Engineer: What surface does this nanobody cover on its target, a CdiI immunity protein domain-containing protein from Pseudomonadota?

Target: MNIALPDWYDELLEFECESKGCVLNLNVVINGEERVINFYDLTRFSQDVESELNENGYFNDENAVILLKVTKNNIMGYLYSLVS

Starting nanobody: QVQLVESGGGLVQPGRSLRLSCAASGYTISDYIVAWYRQAPGKQRELVASIYSDGRTRYADSVKGRFTISRDNGKNTVYLQMNSLKPEDTAVYYCNVPLMGYWGQGTQVTVSS

Modelled complex:
């Protein structure tokens, strides 16, 4: 199993992910295949949905994944679930 | 429509200074980490400096003490002040908002006598 995150990840960036409740347009490589995923916590997802509904009248994000907290551990936990 | 535009690059002699700008439009970057990367021909892209939402900064060892990252949230812009430039600093410099996956097009910096 080969899962890769962008090399700009570190502890301080993880803090920003959790506090902002998102990592968007994240390119991951899973078993040699590139995937784009939008990770949210529930609070950020709800805010973005509401904003999009008010502005455009609809919301669609087919790459969305909702985590309890947007942390590296929770991101990796989800990604490993895809390969098991 | 989100756009990051780098500017301020150019050809300069060793020991001189340049100030790069990364102006954002279509999105407010004030509450997000913003990073400067550089890529020299035939080399991997490397992190140069980052500025976090709380104002903390981080630098690559090769530029520490010579480069300063800063931001002006009123102008939705992040800067990289590059002092005491060396030929080894020659590269295309990119700004990036990691949490959003946004990248600029890059600005060339060439340090040569």
């Amino acid at each position: 199993m080969n899962i890769a995150l962008p090399d700009w990840y570190d502890e301080l960036l993880e803090f920003e992910c959790e506090s902002k409740g998102c990592v968007l347009n994240l390119n991951v490589v899973i078993n040699g295949e590139e995937r784009v995923i939008n990770f949210y916590d529930l609070t950020r997802f709800s805010q973005d949905v509401e904003s999009e509904l008010n502005e455009n009248g609809y919301f669609n994000d087919e790459n969305a994944v909702i985590l309890l907290k947007v942390t590296k551990n929770n991101i990796m936990g989800y990604l490993y679930s895809l390969v098991s | 429509q989100v756009q990051l535009v780098e500017s301020g690059g150019g050809l300069v002699q060793p020991g001189r200074s340049l100030r790069l700008s990364c102006a954002a439009s279509g999105y407010t970057i004030s509450d997000y980490i913003v990073a400067w990367y550089r890529q020299a021909p035939g080399k991997q892209r490397e992190l140069v400096a980052s500025i976090y939402s709380d104002g903390r900064t981080r630098y690559a060892d090769s530029v520490k003490g010579r480069f300063t990252i800063s931001r002006d949230n009123g102008k939705n812009t992040v800067y990289l002040q590059m002092n005491s430039l060396k030929p080894e600093d020659t590269a295309v410099y990119y700004c990036n908002v990691p949490l959003m996956g946004y990248w600029g097009q890059g600005t060339q910096v060439t340090v040569s006598s």

Analyst: A patch of helices and loops, where hydrophobic Trp8, Leu12, Leu13, Phe15 and Leu24 mix with charged Asp10, Glu16 and Lys20. Numbering is sequential along each chain, without an antibody scheme. All structures and binding effects here are computed predictions, not measurements.

Engineer: Does changing the binder's Leu99 to Asp and Gly101 to Ser, in CDR3, weaken or strengthen the association?

Analyst: It greatly weakens predicted binding, leaving no reliable pose. Leu99 lies against the target's Leu13, Glu16, Cys17 and Lys20, so Asp probably brings an unwelcome charge beside Glu16, though Ser101 may contribute.

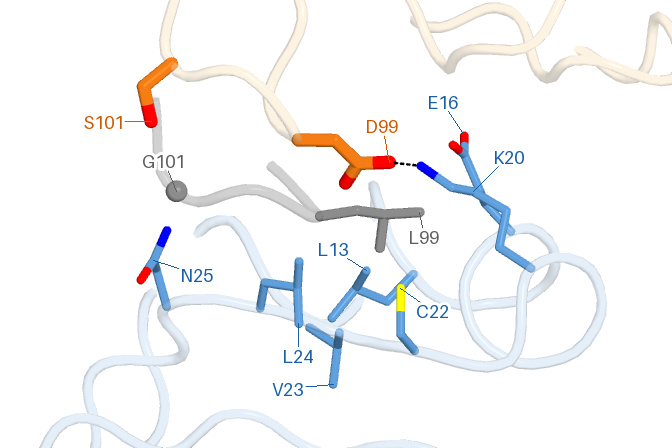
Leu99 to Asp and Gly101 to Ser, with old side chains gray, new ones orange, and target residues including Glu16 and Leu24 blue. Here and below, any dashes link polar atoms that lie close in one sampled model; the text follows the consensus of the predictions, so the two can differ.

Engineer: With Ile33 to Thr in CDR1 and Ser53 to Phe in CDR2, is binding tightened or loosened?

Analyst: Tightened, by the look of the prediction, and both enter the baseline, the best design so far. Thr33 keeps Ile's contact with target Leu13 and adds a hydrogen bond to Glu16. Phe53 trades serine's hydrogen bonds to Glu16 for packing against Leu12 and Glu16. Either mutation could be responsible.

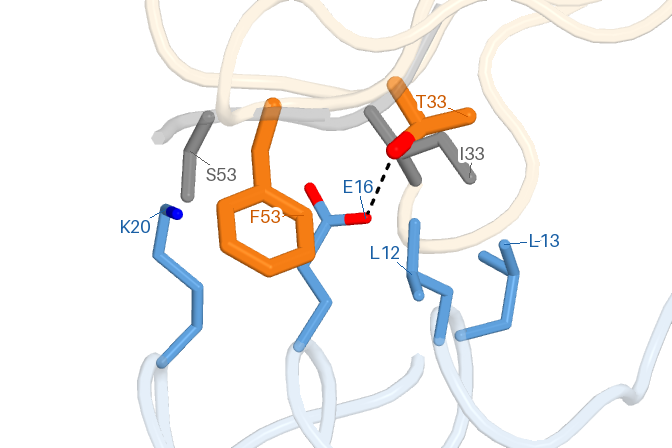
Ile33 to Thr and Ser53 to Phe, with target Leu12, Leu13 and Glu16.

Engineer: Say we put Tyr52 to Trp and Asp54 to Ser into CDR2. Gain, loss, or no real change?

Analyst: A predicted loss. Tyr52 hydrogen-bonds to target Asp10 and rests on Leu12 and Leu13, whereas Trp, perhaps too bulky, only grazes Glu11. Position 54 has little contact to lose.

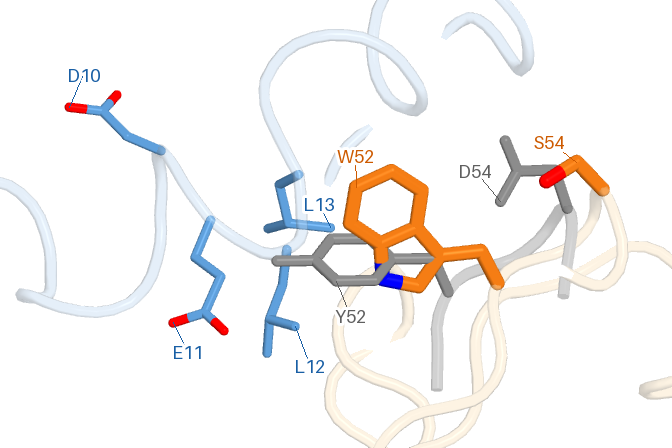
Tyr52 to Trp and Asp54 to Ser, with target Asp10 through Leu13.

Engineer: Would Arg58 to Lys in CDR2, with Leu99 to Val, bind better or worse than the baseline?

Analyst: Better, as modelled, and both are kept. Val99 preserves the backbone hydrogen bond with target Leu24 and touches Cys22 instead of Cys17. Lys58 brushes Asp10, while the baseline's Arg has no stable partner. These small shifts don't clearly explain the gain.

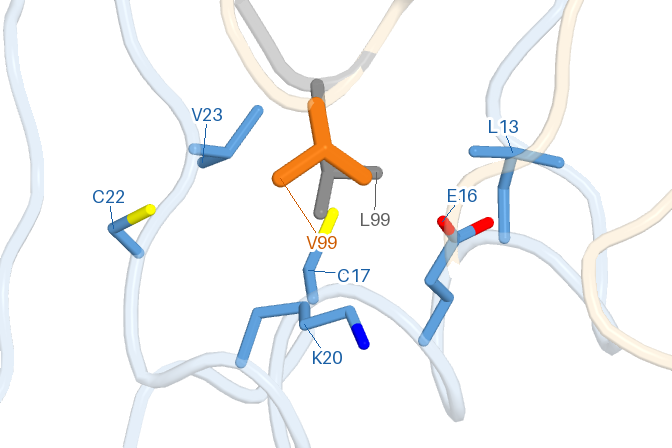
Leu99 to Val, with target Glu16, Cys17, Lys20 and Cys22.

Engineer: Would Tyr52 to Glu and Arg56 to Lys, in CDR2, be a gain or a loss?

Analyst: A computed loss. Both old side chains touch target Leu12, and neither replacement holds a contact. The binder's Phe53 also comes away from Leu12 and Phe15.

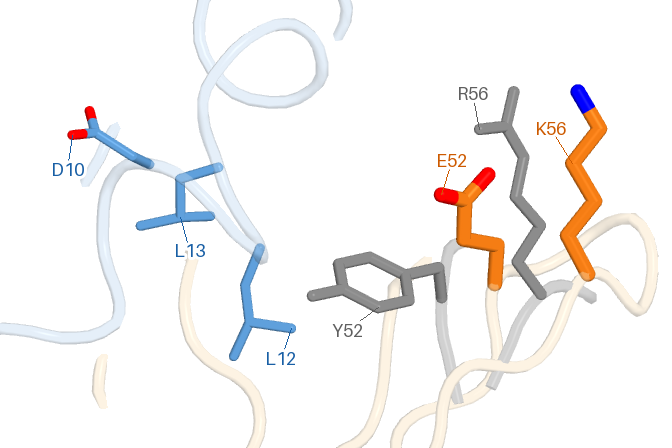
Tyr52 to Glu and Arg56 to Lys, with target Asp10, Leu12 and Leu13.

Engineer: Does Val99 to Phe with Gly101 to Leu weaken or strengthen the association?

Analyst: It weakens it sharply in the prediction, with no dependable pose. Val99 fits among the target's Glu16, Lys20 and Cys22, where a ring may lack room, but this round cannot separate that from Leu101.

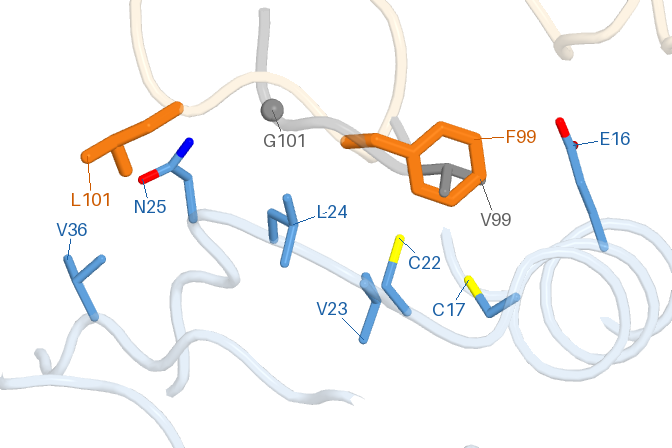
Val99 to Phe and Gly101 to Leu, laid onto the earlier pose, with target Glu16, Cys22 and Asn25.

Engineer: With Tyr52 to Glu alone, is binding tightened or loosened?

Analyst: Loosened, by the look of the model. Tyrosine's contacts with target Asp10, Leu12 and Leu13 all vanish. Glu plausibly covers the leucines poorly and repels Asp10.

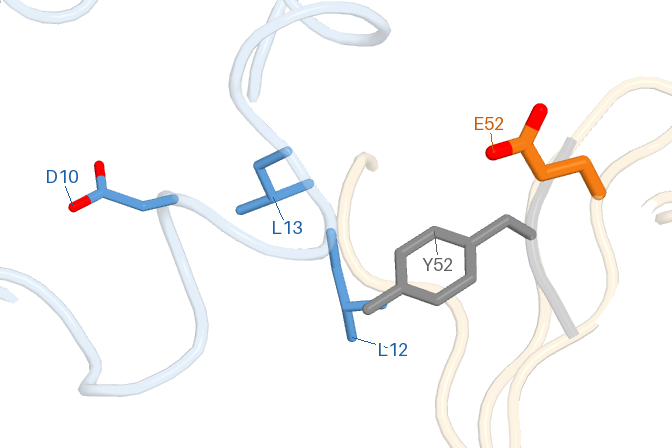
Tyr52 to Glu, with target Asp10, Leu12 and Leu13.

Engineer: Say we combine Tyr32 to Asp, in CDR1, with Tyr52 to Lys. Gain, loss, or no real change?

Analyst: A large predicted loss. Asp32 replaces packing on target Lys20 with a salt bridge, but sits near the like-charged Glu16. Lys52 hydrogen-bonds to Leu12's backbone without reproducing the ring's packing.

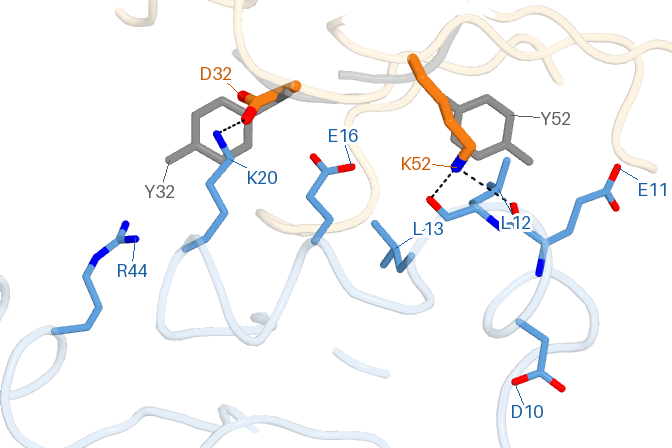
Tyr32 to Asp and Tyr52 to Lys, with target Leu12, Glu16 and Lys20.

Engineer: Would Tyr32 to Asp with Tyr52 to Asn bind better or worse than the baseline?

Analyst: Far worse, as computed. Asp32 meets the same mixed charges, and Asn52 scarcely reaches target Leu12. A salt bridge from binder Lys58 to Asp10 apparently cannot make up for two missing rings.

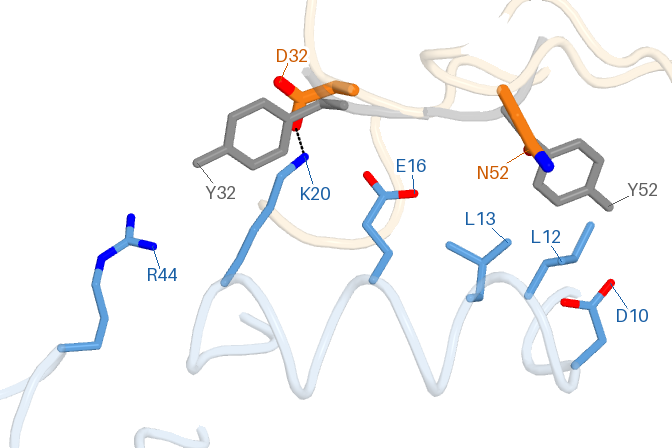
Tyr32 to Asp and Tyr52 to Asn, with target Leu12, Glu16 and Lys20.

Engineer: Would Tyr52 to Glu with Pro98 to Val, in CDR3, be a gain or a loss?

Analyst: A heavy predicted loss. Glu52 again finds no partner, and position 98 leaves target Trp8 for Leu12 and Glu16 while keeping Leu13. The pose shifts, costing the binder's Tyr32 and Thr33 their packing, so proline may help hold the loop in place.

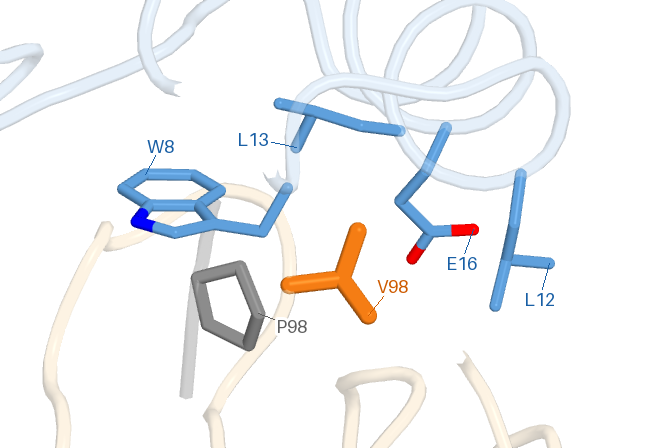
Pro98 to Val, with target Trp8, Leu12, Leu13 and Glu16.

Engineer: Does Thr33 to Lys, with Met100 to Asp in CDR3, weaken or strengthen the association?

Analyst: It is expected to weaken it severely, and no trustworthy pose emerges. Lys may be too long for threonine's place against target Leu13 and Glu16, while Asp seems a poor substitute for methionine against Leu24.

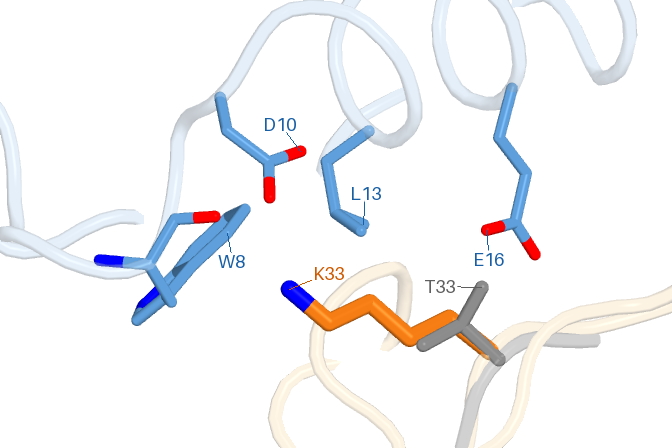
Thr33 to Lys, laid onto the earlier pose, with target Leu13 and Glu16.

Engineer: With Val99 to Ala, is binding tightened or loosened?

Analyst: Much loosened, going by the prediction. The backbone hydrogen bond with target Leu24 survives, but packing against Glu16, Lys20 and Cys22 disappears. A methyl group seems too small to fill the space.

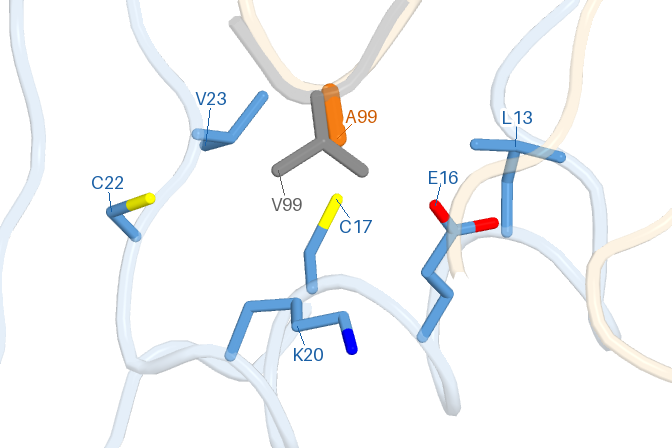
Val99 to Ala, with target Glu16, Lys20 and Cys22.

Engineer: Say we introduce Gly101 to Gln. Gain, loss, or no real change?

Analyst: A predicted gain, and it joins the baseline. Glycine only skims target Leu24 and Asn25, whereas Gln lies against Trp8 and Asn25, probably adding useful contact area. The binder's Val99 also exchanges Lys20 for Cys17.

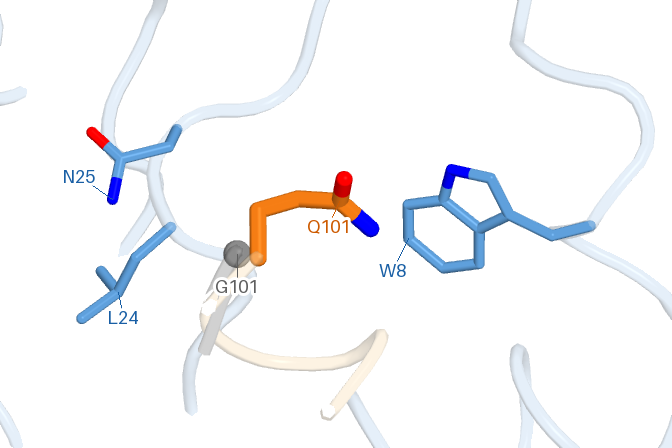
Gly101 to Gln, with target Trp8, Leu24 and Asn25.

Engineer: Would Thr33 to Ala with Tyr52 to Trp bind better or worse than that baseline?

Analyst: Far worse, in the model. Ala33 gives up target Leu13 and the side-chain hydrogen bond to Glu16. Trp52 reaches Leu12 and Glu16 but lacks the bond to Asp10, and neighbouring Phe53 loses its packing, perhaps crowded out.

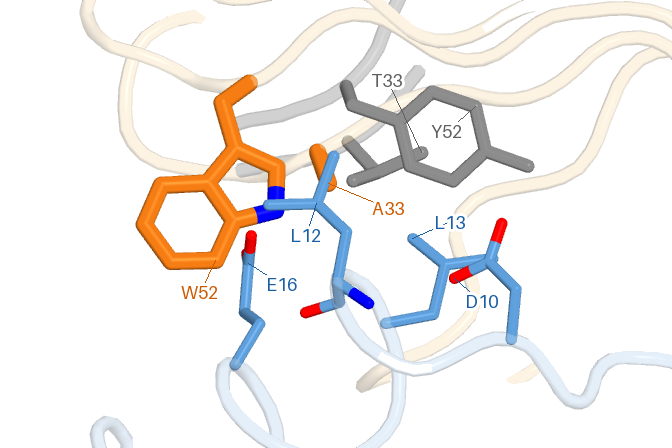
Thr33 to Ala and Tyr52 to Trp, with target Asp10, Leu12, Leu13 and Glu16.

Engineer: Would Phe53 to Thr be a gain or a loss?

Analyst: A large computed loss. Phe spans the target's Leu12, Phe15 and Glu16, while Thr just grazes Glu16. As this mutation comes alone, it suggests that the ring's coverage of the helix matters greatly.

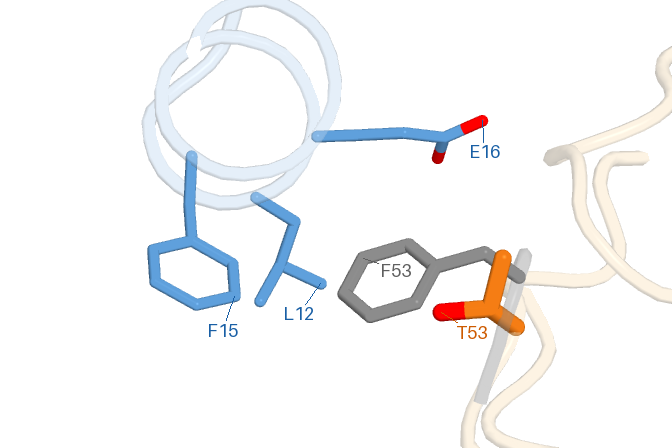
Phe53 to Thr, with target Leu12, Phe15 and Glu16.

Engineer: Does Asp31 to Thr, in CDR1, weaken or strengthen the association?

Analyst: It is predicted to do neither, so Asp stays. Asp31 hydrogen-bonds to target Lys20 through its backbone, and Thr also bonds to Lys20, so the charge appears dispensable.

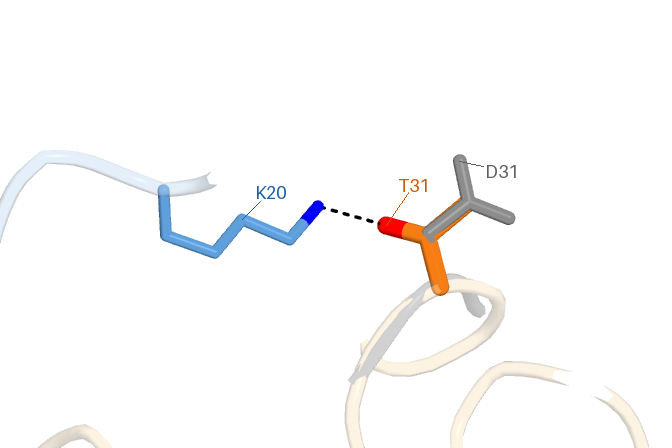
Asp31 to Thr, with target Lys20.

Engineer: With Phe53 to Asp and Gln101 to Gly, is binding tightened or loosened?

Analyst: Greatly loosened, as modelled. Asp53 replaces the ring's packing with a negative charge near target Glu16, and Gly101 surrenders the packing on Trp8 and Asn25. Both probably hurt.

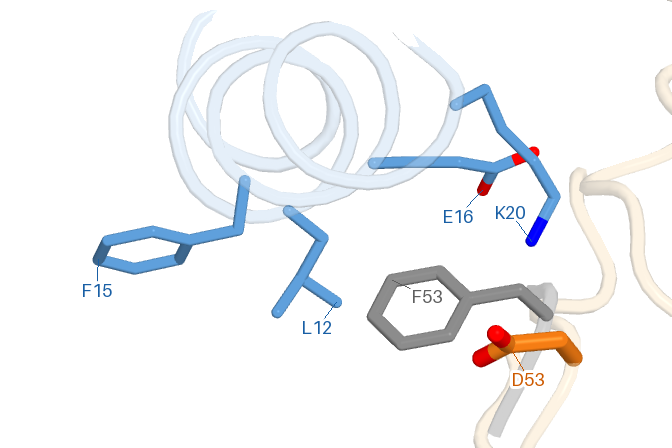
Phe53 to Asp, with target Leu12, Phe15 and Glu16.

Engineer: Which design comes out best overall?

Analyst: The one carrying Ile33 to Thr, Ser53 to Phe, Arg58 to Lys, Leu99 to Val and Gly101 to Gln. It is predicted to bind far better than the start, with a confidently modelled interface.

Final nanobody: QVQLVESGGGLVQPGRSLRLSCAASGYTISDYTVAWYRQAPGKQRELVASIYFDGRTKYADSVKGRFTISRDNGKNTVYLQMNSLKPEDTAVYYCNVPVMQYWGQGTQVTVSS

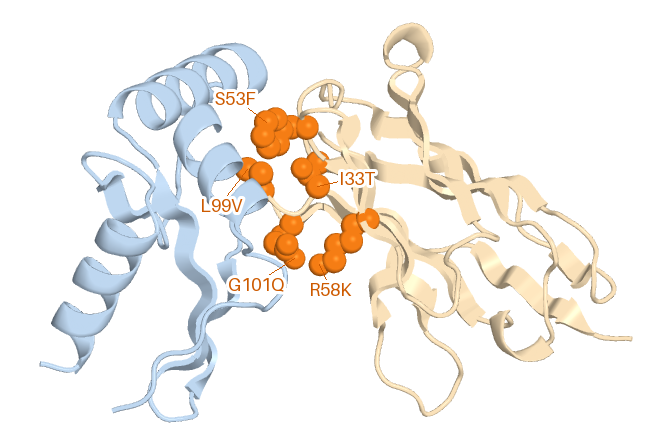
The final complex, with the target pale blue, the binder pale orange and side chains that differ from the start as orange spheres.

Engineer: What does this target want from a binder?

Analyst: The predictions favor two aromatic rings in CDR2: Tyr52, covering target Leu12 and Leu13 while bonding to Asp10, and Phe53, across Leu12, Phe15 and Glu16. In CDR3 they favor a medium aliphatic side chain at 99, its backbone paired with target Leu24, and Gln101 reaching Trp8 and Asn25. Single mutations support each of these positions.

The binder's Thr33 appears to suit target Leu13 and Glu16 by offering both a methyl and a hydroxyl. Its Tyr32, Pro98 and Met100 also look worth keeping, though all four positions change only in paired rounds.

The predictions argue against shrinking 53 or 99 and against placing acidic side chains near target Asp10 or Glu16. Less certainly, they also disfavor extra bulk, such as Trp at 52 or Phe at 99.